# Mutating a nanobody against a Pseudomonas DUF2591 protein

The target is a DUF2591 domain-containing protein from an unclassified Pseudomonas.

Target sequence: MKTVRTAELIGAALDWAVGIAVGEHITRIVGDHPHVLINGQIAGRYLPSTDWSQGGPLIEKCMVRTQYAADTEKRADAGCLAQVWRPYAMAHGDTLLIAACRAIVAANLGDEVQIPAELLP

Starting nanobody, numbered sequentially along the chain: QVQLQESGGGLVQAGGSLRVSCAASGRPLSSMVSAWFRQAPGKEREFLAAMPFVQITFYGDSVRGRFTISRDYAKNSVDLQLDGLRPEDTAVYYCAAIRPRSGGKVLEEQYYWGQGTQVTVSS

Here is the predicted structure of the unmutated complex.
Amino acid sequence: MKTVRTAELIGAALDWAVGIAVGEHITRIVGDHPHVLINGQIAGRYLPSTDWSQGGPLIEKCMVRTQYAADTEKRADAGCLAQVWRPYAMAHGDTLLIAACRAIVAANLGDEVQIPAELLP
Amino acid sequence: QVQLQESGGGLVQAGGSLRVSCAASGRPLSSMVSAWFRQAPGKEREFLAAMPFVQITFYGDSVRGRFTISRDYAKNSVDLQLDGLRPEDTAVYYCAAIRPRSGGKVLEEQYYWGQGTQVTVSS
């Protein structure tokens, strides 16, 4: 396990952290990415940060506000902003899904998270 | 304790549709992962669809685009809509509910299975 800043999570590490944050108990690391396993069978890759069909339900469930960061650009390199409440968290990302997933992780796990080393480059 | 009862199976013509349903008692489905499997004689049990705890859906490759999993929380049921049915879809369809385990690897998942409902697709 390695400590990673939530704001820097991307790809498989971000997807894994989302699963932990929302209590998704059927994910397992297979190779270099989290997968959903059911009865010993791979049901699919867990891709909330890149697959809208997986991330969209999370945005709705967690009541995430998302927007493009157009008016007061204070970020270095991210074009999307996401916010959640109870507790409040805010995050940036290159896409709406990345920003939303980071905000969900920050709200539930904080600004630093423990990530299995096999999910990091 | 969780008890699962499937219904809605039957005989249908190829290209047709059928809806199988799984009623749960003992625990709310909102607290469990829901899944559907099928098994034809002489074959291994095949994963069809799942709705994990957060309402994300997963489908097996053989049924993606044809089958749709859904939950009805008022009825405490999970349904599988079977569209574009083919003779090779003939099988006993099983509902499963899985109790959550903590994120560690030391706890076993608790599976609950229904008795199954027969779906037969004629050519």

Every structure and binding outcome here is a computer prediction, not a measurement.

## CDR3 and CDR1

Problem: In the binder's CDR3, Y111 rests against target N39 and hydrogen bonds to its backbone. What does Y111L do?

Solution: It is predicted to weaken binding, and no reliable bound structure emerges. Leucine's side chain cannot form that hydrogen bond, which may explain the loss.

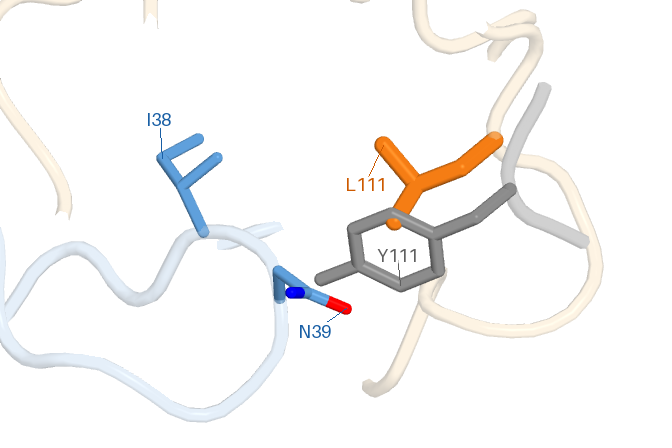
Y111L near target I38 and N39, with the old side chain gray, the new one orange and target residues blue. Only one of the repeated predictions is pictured each time, with dashes for its possible hydrogen bonds; the text goes by what most predictions agree on, which may be fewer bonds.

Problem: Binder P100 lies against target H25, while Y111 holds target N39. How does P100N/Y111R fare?

Solution: Predicted affinity falls. The binder cannot be placed with confidence, so neither mutation can be singled out.

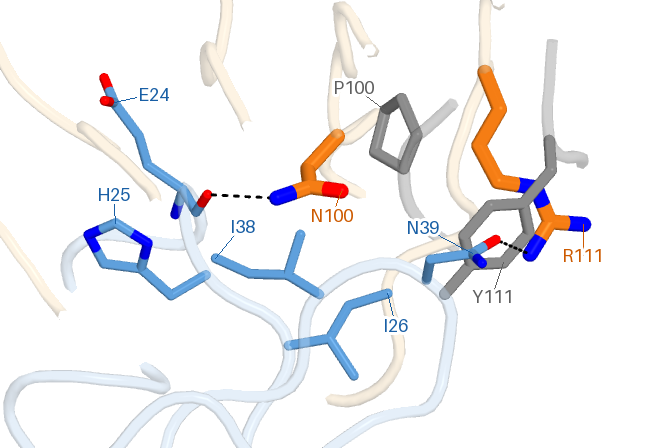
P100N/Y111R with target E24, H25, I26, I38 and N39.

Problem: L29 in CDR1 makes no lasting contact with the target. Does L29D matter?

Solution: The modelled interaction gets weaker, and the binding geometry is again uncertain. Contacts offer no explanation, though leucine might support the loop's shape.

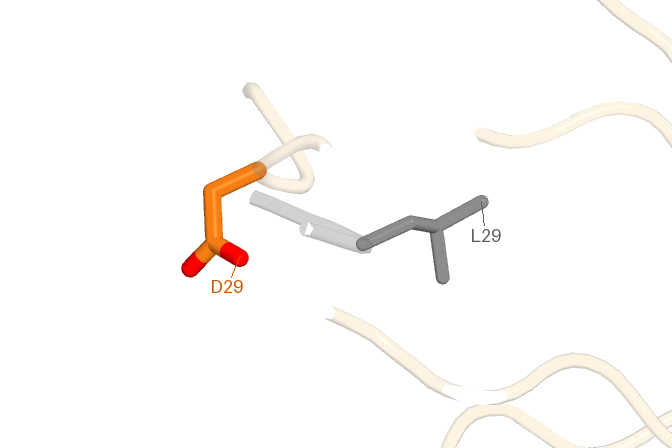
L29D, with no target residue close enough to draw.

## CDR2, CDR3 and the target's E24 loop

Problem: P52 in CDR2 touches target I26, and G103 in CDR3 has no steady partner. What comes of P52L/G103P?

Solution: Predicted affinity rises sharply, and this becomes the parent sequence. L52 reaches target E24, I26, V36 and Y46, while P103 meets target H25. Binder F53 and V54 also gain backbone hydrogen bonds to target E24. Leucine plausibly fills a largely hydrophobic patch and lets CDR2 settle closer, but either mutation could drive the gain.

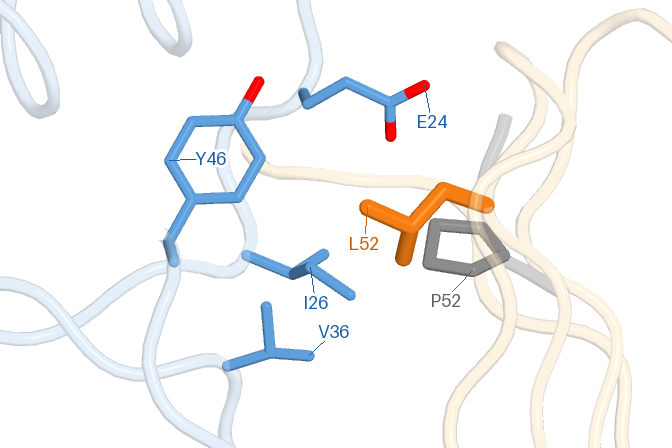
P52L with target E24, I26, V36 and Y46.

Problem: Binder I56 sits against the target helix at Q54, P57 and L58, and P103 against target H25. What about I56F/P103L?

Solution: The pair is predicted to destabilize the complex severely. F56 contacts target Y46, P48, Q54 and L58, L103 moves to target I20, and binder V54 loses target P57. The ring may be too bulky here, although losing the proline could also matter.

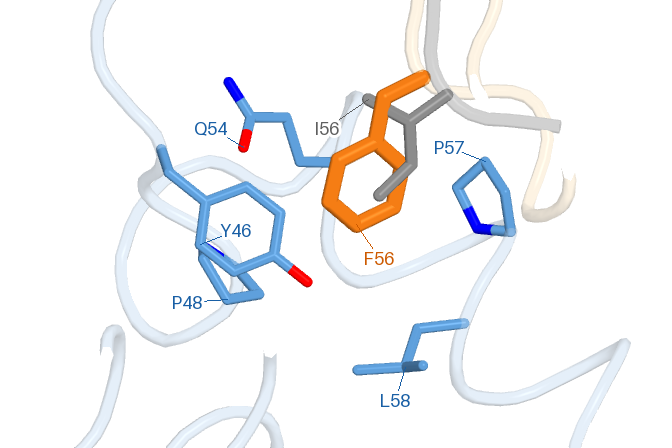
I56F with target Y46, P48, Q54, P57 and L58.

Problem: Binder F53 touches target G23 and E24, with a backbone hydrogen bond to the latter, and Y111 bonds to target N39. How does F53N/Y111R compare?

Solution: Predicted binding is about the same, so the parent sequence stays. N53 only grazes target E24 and K61, while R111 touches and hydrogen bonds to target N39. Arginine may stand in for tyrosine as a polar partner, though the two mutations could also offset each other.

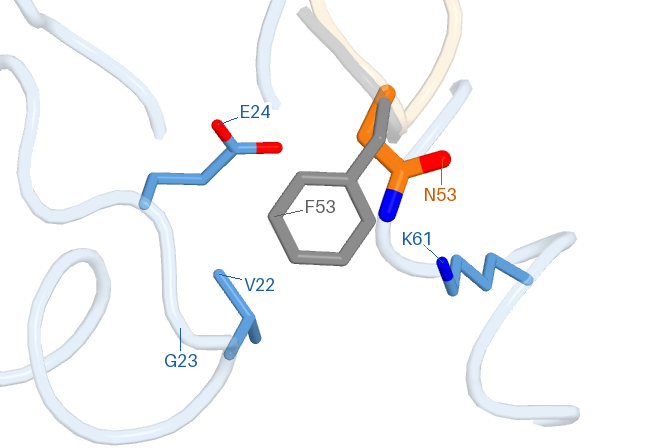
F53N with target V22, G23, E24 and K61.

## The target helix and nearby strands

Problem: Binder I56 contacts target Q54, P57 and L58. What does I56Y do on its own?

Solution: The modelled interaction gets much weaker. Y56 touches target S53 and Q54, binder L52 loses target Y46, and both CDR2 backbone bonds to target E24 disappear. Together with the I56F round, this suggests that an aromatic ring here displaces CDR2.

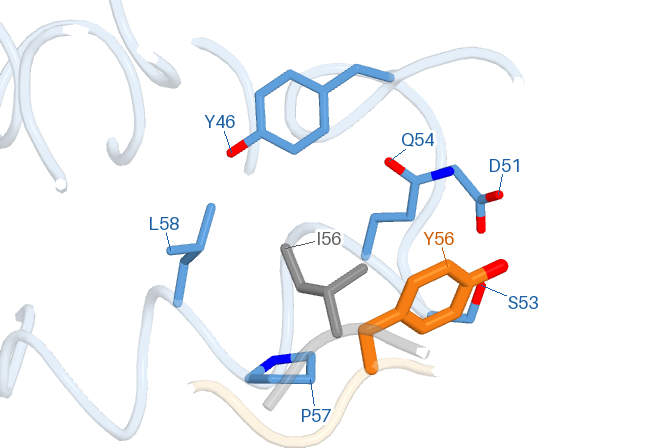
I56Y with target Y46, D51, S53, Q54, P57 and L58.

Problem: A35 in CDR1 meets target I38, and S102 in CDR3 brushes target H25. What follows from A35L/S102K?

Solution: The combination is predicted to impair binding. Both positions keep their partners, but binder framework residues R45 and F47 lose their backbone hydrogen bonds to target Q41. The larger leucine may push that strand away, though this round does not isolate it.

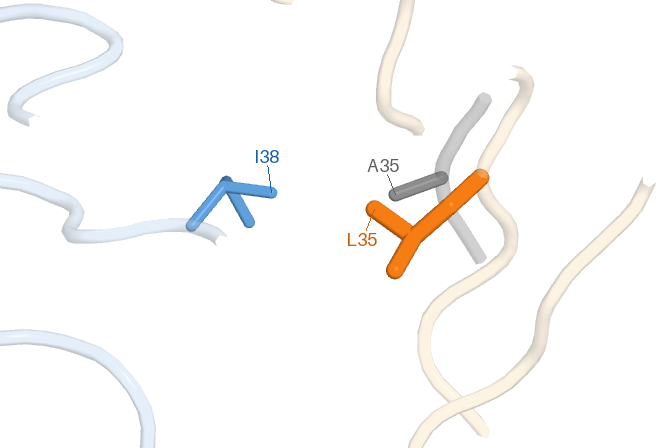
A35L beside target I38.

Problem: Q55 in CDR2 makes only glancing contact with target P57. What happens when Q55G removes its side chain?

Solution: The mutation is predicted to strengthen binding and joins the parent sequence. G55 still just skims target P57. Binder I56 gains target Y46, while V54 loses target P57 and L58, and F47 no longer rests on target Q41. These contacts do not clearly explain the gain, but glycine may ease the loop's turn.

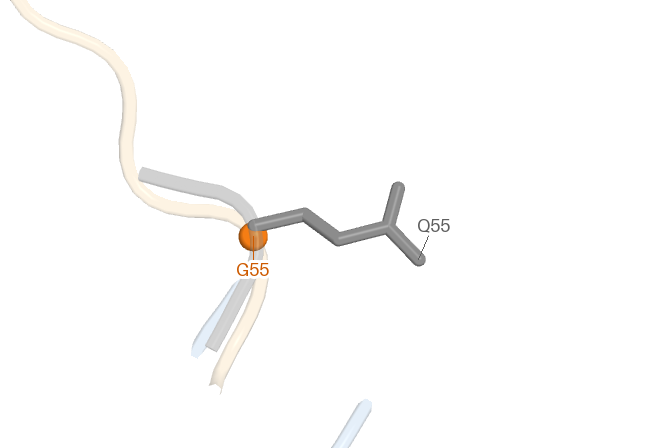
Q55G, with no target residue within drawing range.

## Around target E24 and R28

Problem: Binder F53 lies along target G23 and E24, while L107 in CDR3 has no consistent contact. What is the effect of F53L/L107Q?

Solution: The pair is predicted to stabilize the complex, and both mutations carry forward. L53 keeps the backbone bond to target E24, Q107 reaches target R28, and binder I98 gains a backbone bond to target H25. Polar glutamine probably suits an arginine neighbor better than leucine does, but the credit cannot be divided.

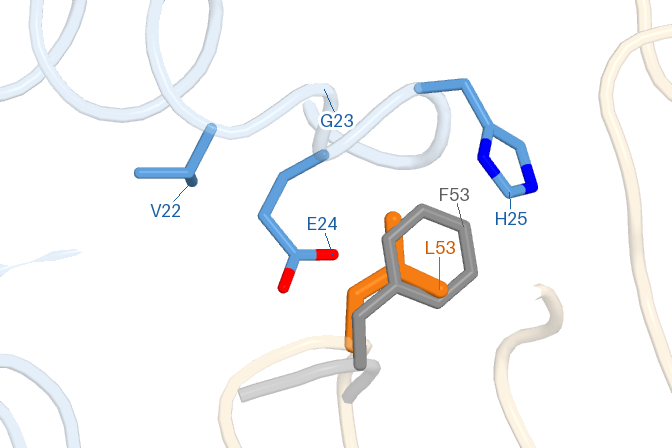
F53L with target V22, G23, E24 and H25.

Problem: Binder Q107 now leans on target R28. What does a negative charge, Q107D, do there?

Solution: Predicted affinity drops. D107 finds no stable partner, and binder I98 loses its bond to target H25. Aspartate may be too short to reach the arginine, despite its complementary charge.

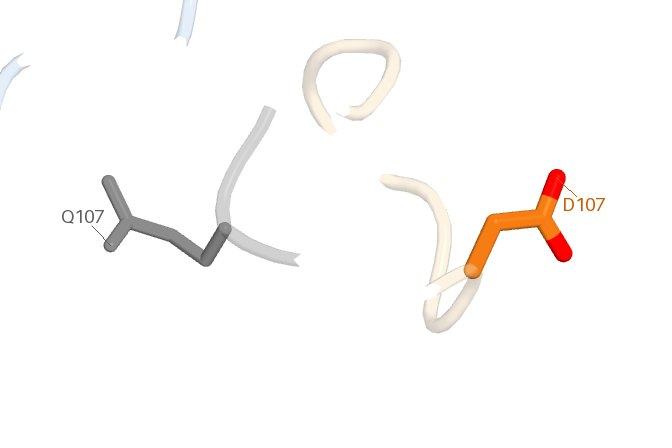
Q107D, with the old binder laid onto the new pose and no target residue close enough to draw.

## Along CDR2 and CDR3

Problem: F58 in CDR2 spans target V36, A43, G44 and Q54. How does F58V fare?

Solution: It is predicted to weaken binding. V58 retains only target V36, and binder V54 loses its backbone bond to target E24. Valine seems too small to cover this broad patch.

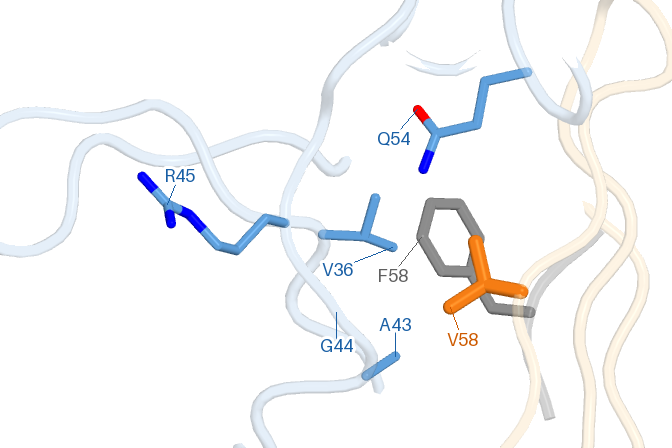
F58V with target V36, A43, G44, R45 and Q54.

Problem: In CDR3, I98 makes a backbone bond to target H25, while E109 touches target I26 and forms a salt bridge with target R28. What does I98V/E109I change?

Solution: The modelled interaction gets weaker. V98 keeps its bond, I109 shifts to target H25, and binder R99 gains a backbone bond there. However, the salt bridge goes, as does binder V54's bond to target E24. The lost charge pair is a likely but unisolated cause.

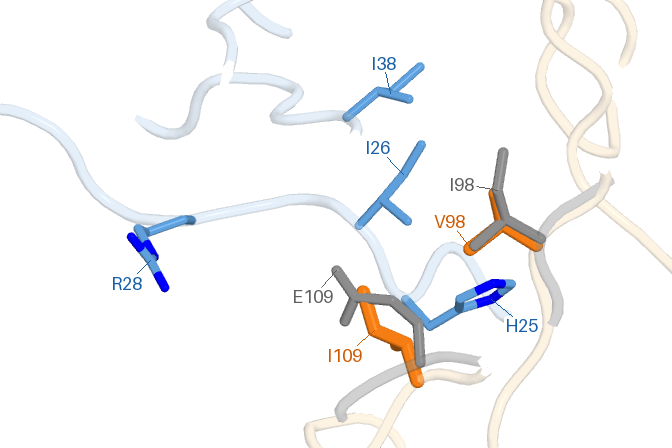
I98V/E109I with target H25, I26, R28 and I38.

Problem: Binder Y59 and R99 lightly touch target A43 and H25, respectively. What about Y59K/R99E?

Solution: Together they are predicted to impair binding. K59 still grazes target A43, E99 loses contact, and binder I98's bond to target H25 disappears. Reversing the neighboring charge may disturb that bond, although Y59K could contribute.

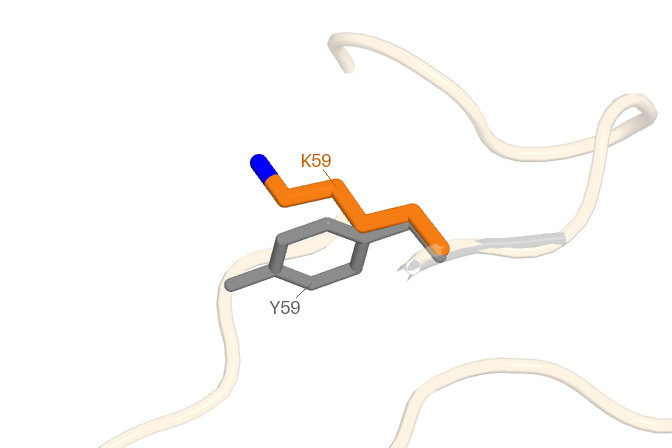
Y59K, with no target residue near enough to show.

Problem: V54 in CDR2 nestles among target V22, L58 and K61, and its backbone bonds to target E24. What does V54P do?

Solution: Predicted affinity falls. P54 touches target P57, L58 and K61 but loses V22 and the E24 bond. Binder I56 also loses target Y46, and I98 its bond to target H25. Proline's rigid ring and missing backbone NH are plausible causes.

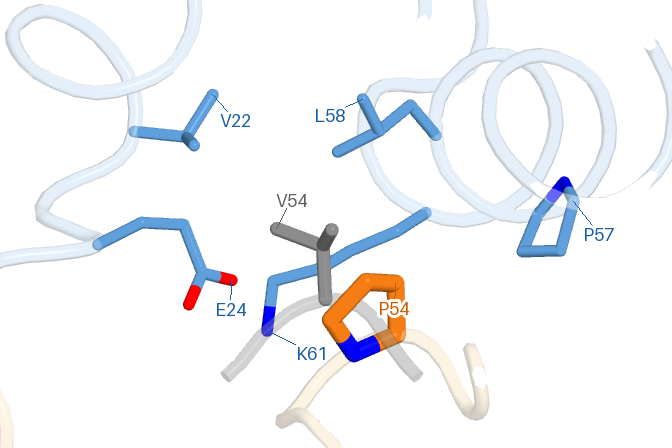
V54P with target V22, E24, P57, L58 and K61.

## What this target wants from a binder

The best design carries P52L/F53L/Q55G/G103P/L107Q and is predicted to bind far more strongly than the starting nanobody, with a confidently modelled interface.

Final sequence: QVQLQESGGGLVQAGGSLRVSCAASGRPLSSMVSAWFRQAPGKEREFLAAMLLVGITFYGDSVRGRFTISRDYAKNSVDLQLDGLRPEDTAVYYCAAIRPRSPGKVQEEQYYWGQGTQVTVSS

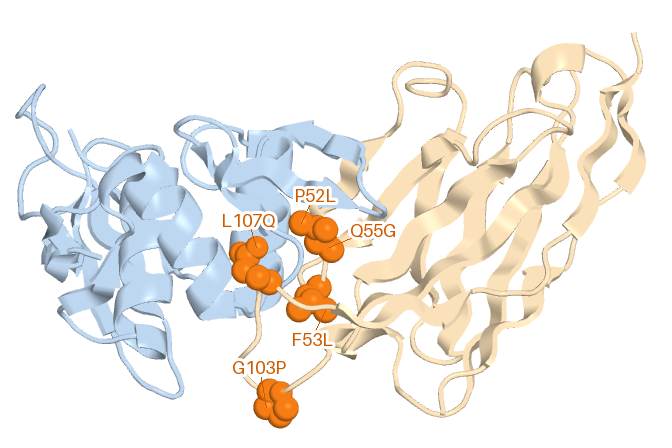
The final complex, with the target pale blue, the binder pale orange and the mutated side chains as orange spheres.

The predictions favor a CDR2 with well-sized hydrophobic side chains: L52 against target V36 and Y46, V54 and I56 along the target helix, and a broad F58 ring over target V36, A43 and G44. They prefer glycine at binder position 55, with the backbone at 53 and 54 free to bond to target E24. Position 53 does not appear to need a ring.

In CDR3, they favor acidic E109 and polar Q107 beside target R28, a backbone bond from I98 to target H25, and a hydrogen-bonding side chain at 111 for target N39. The binder framework adds contacts from F37, R45, F47 and W113 to the target stretch from I38 to A43, although these positions are untested.

On the binder, the predictions argue against aromatics at 56, proline at 54, valine at 58, aspartate at 29 or 107, and leucine at 111. Extra bulk at 35 and charge reversal at 99 also look unfavorable, though that evidence comes only from paired mutations.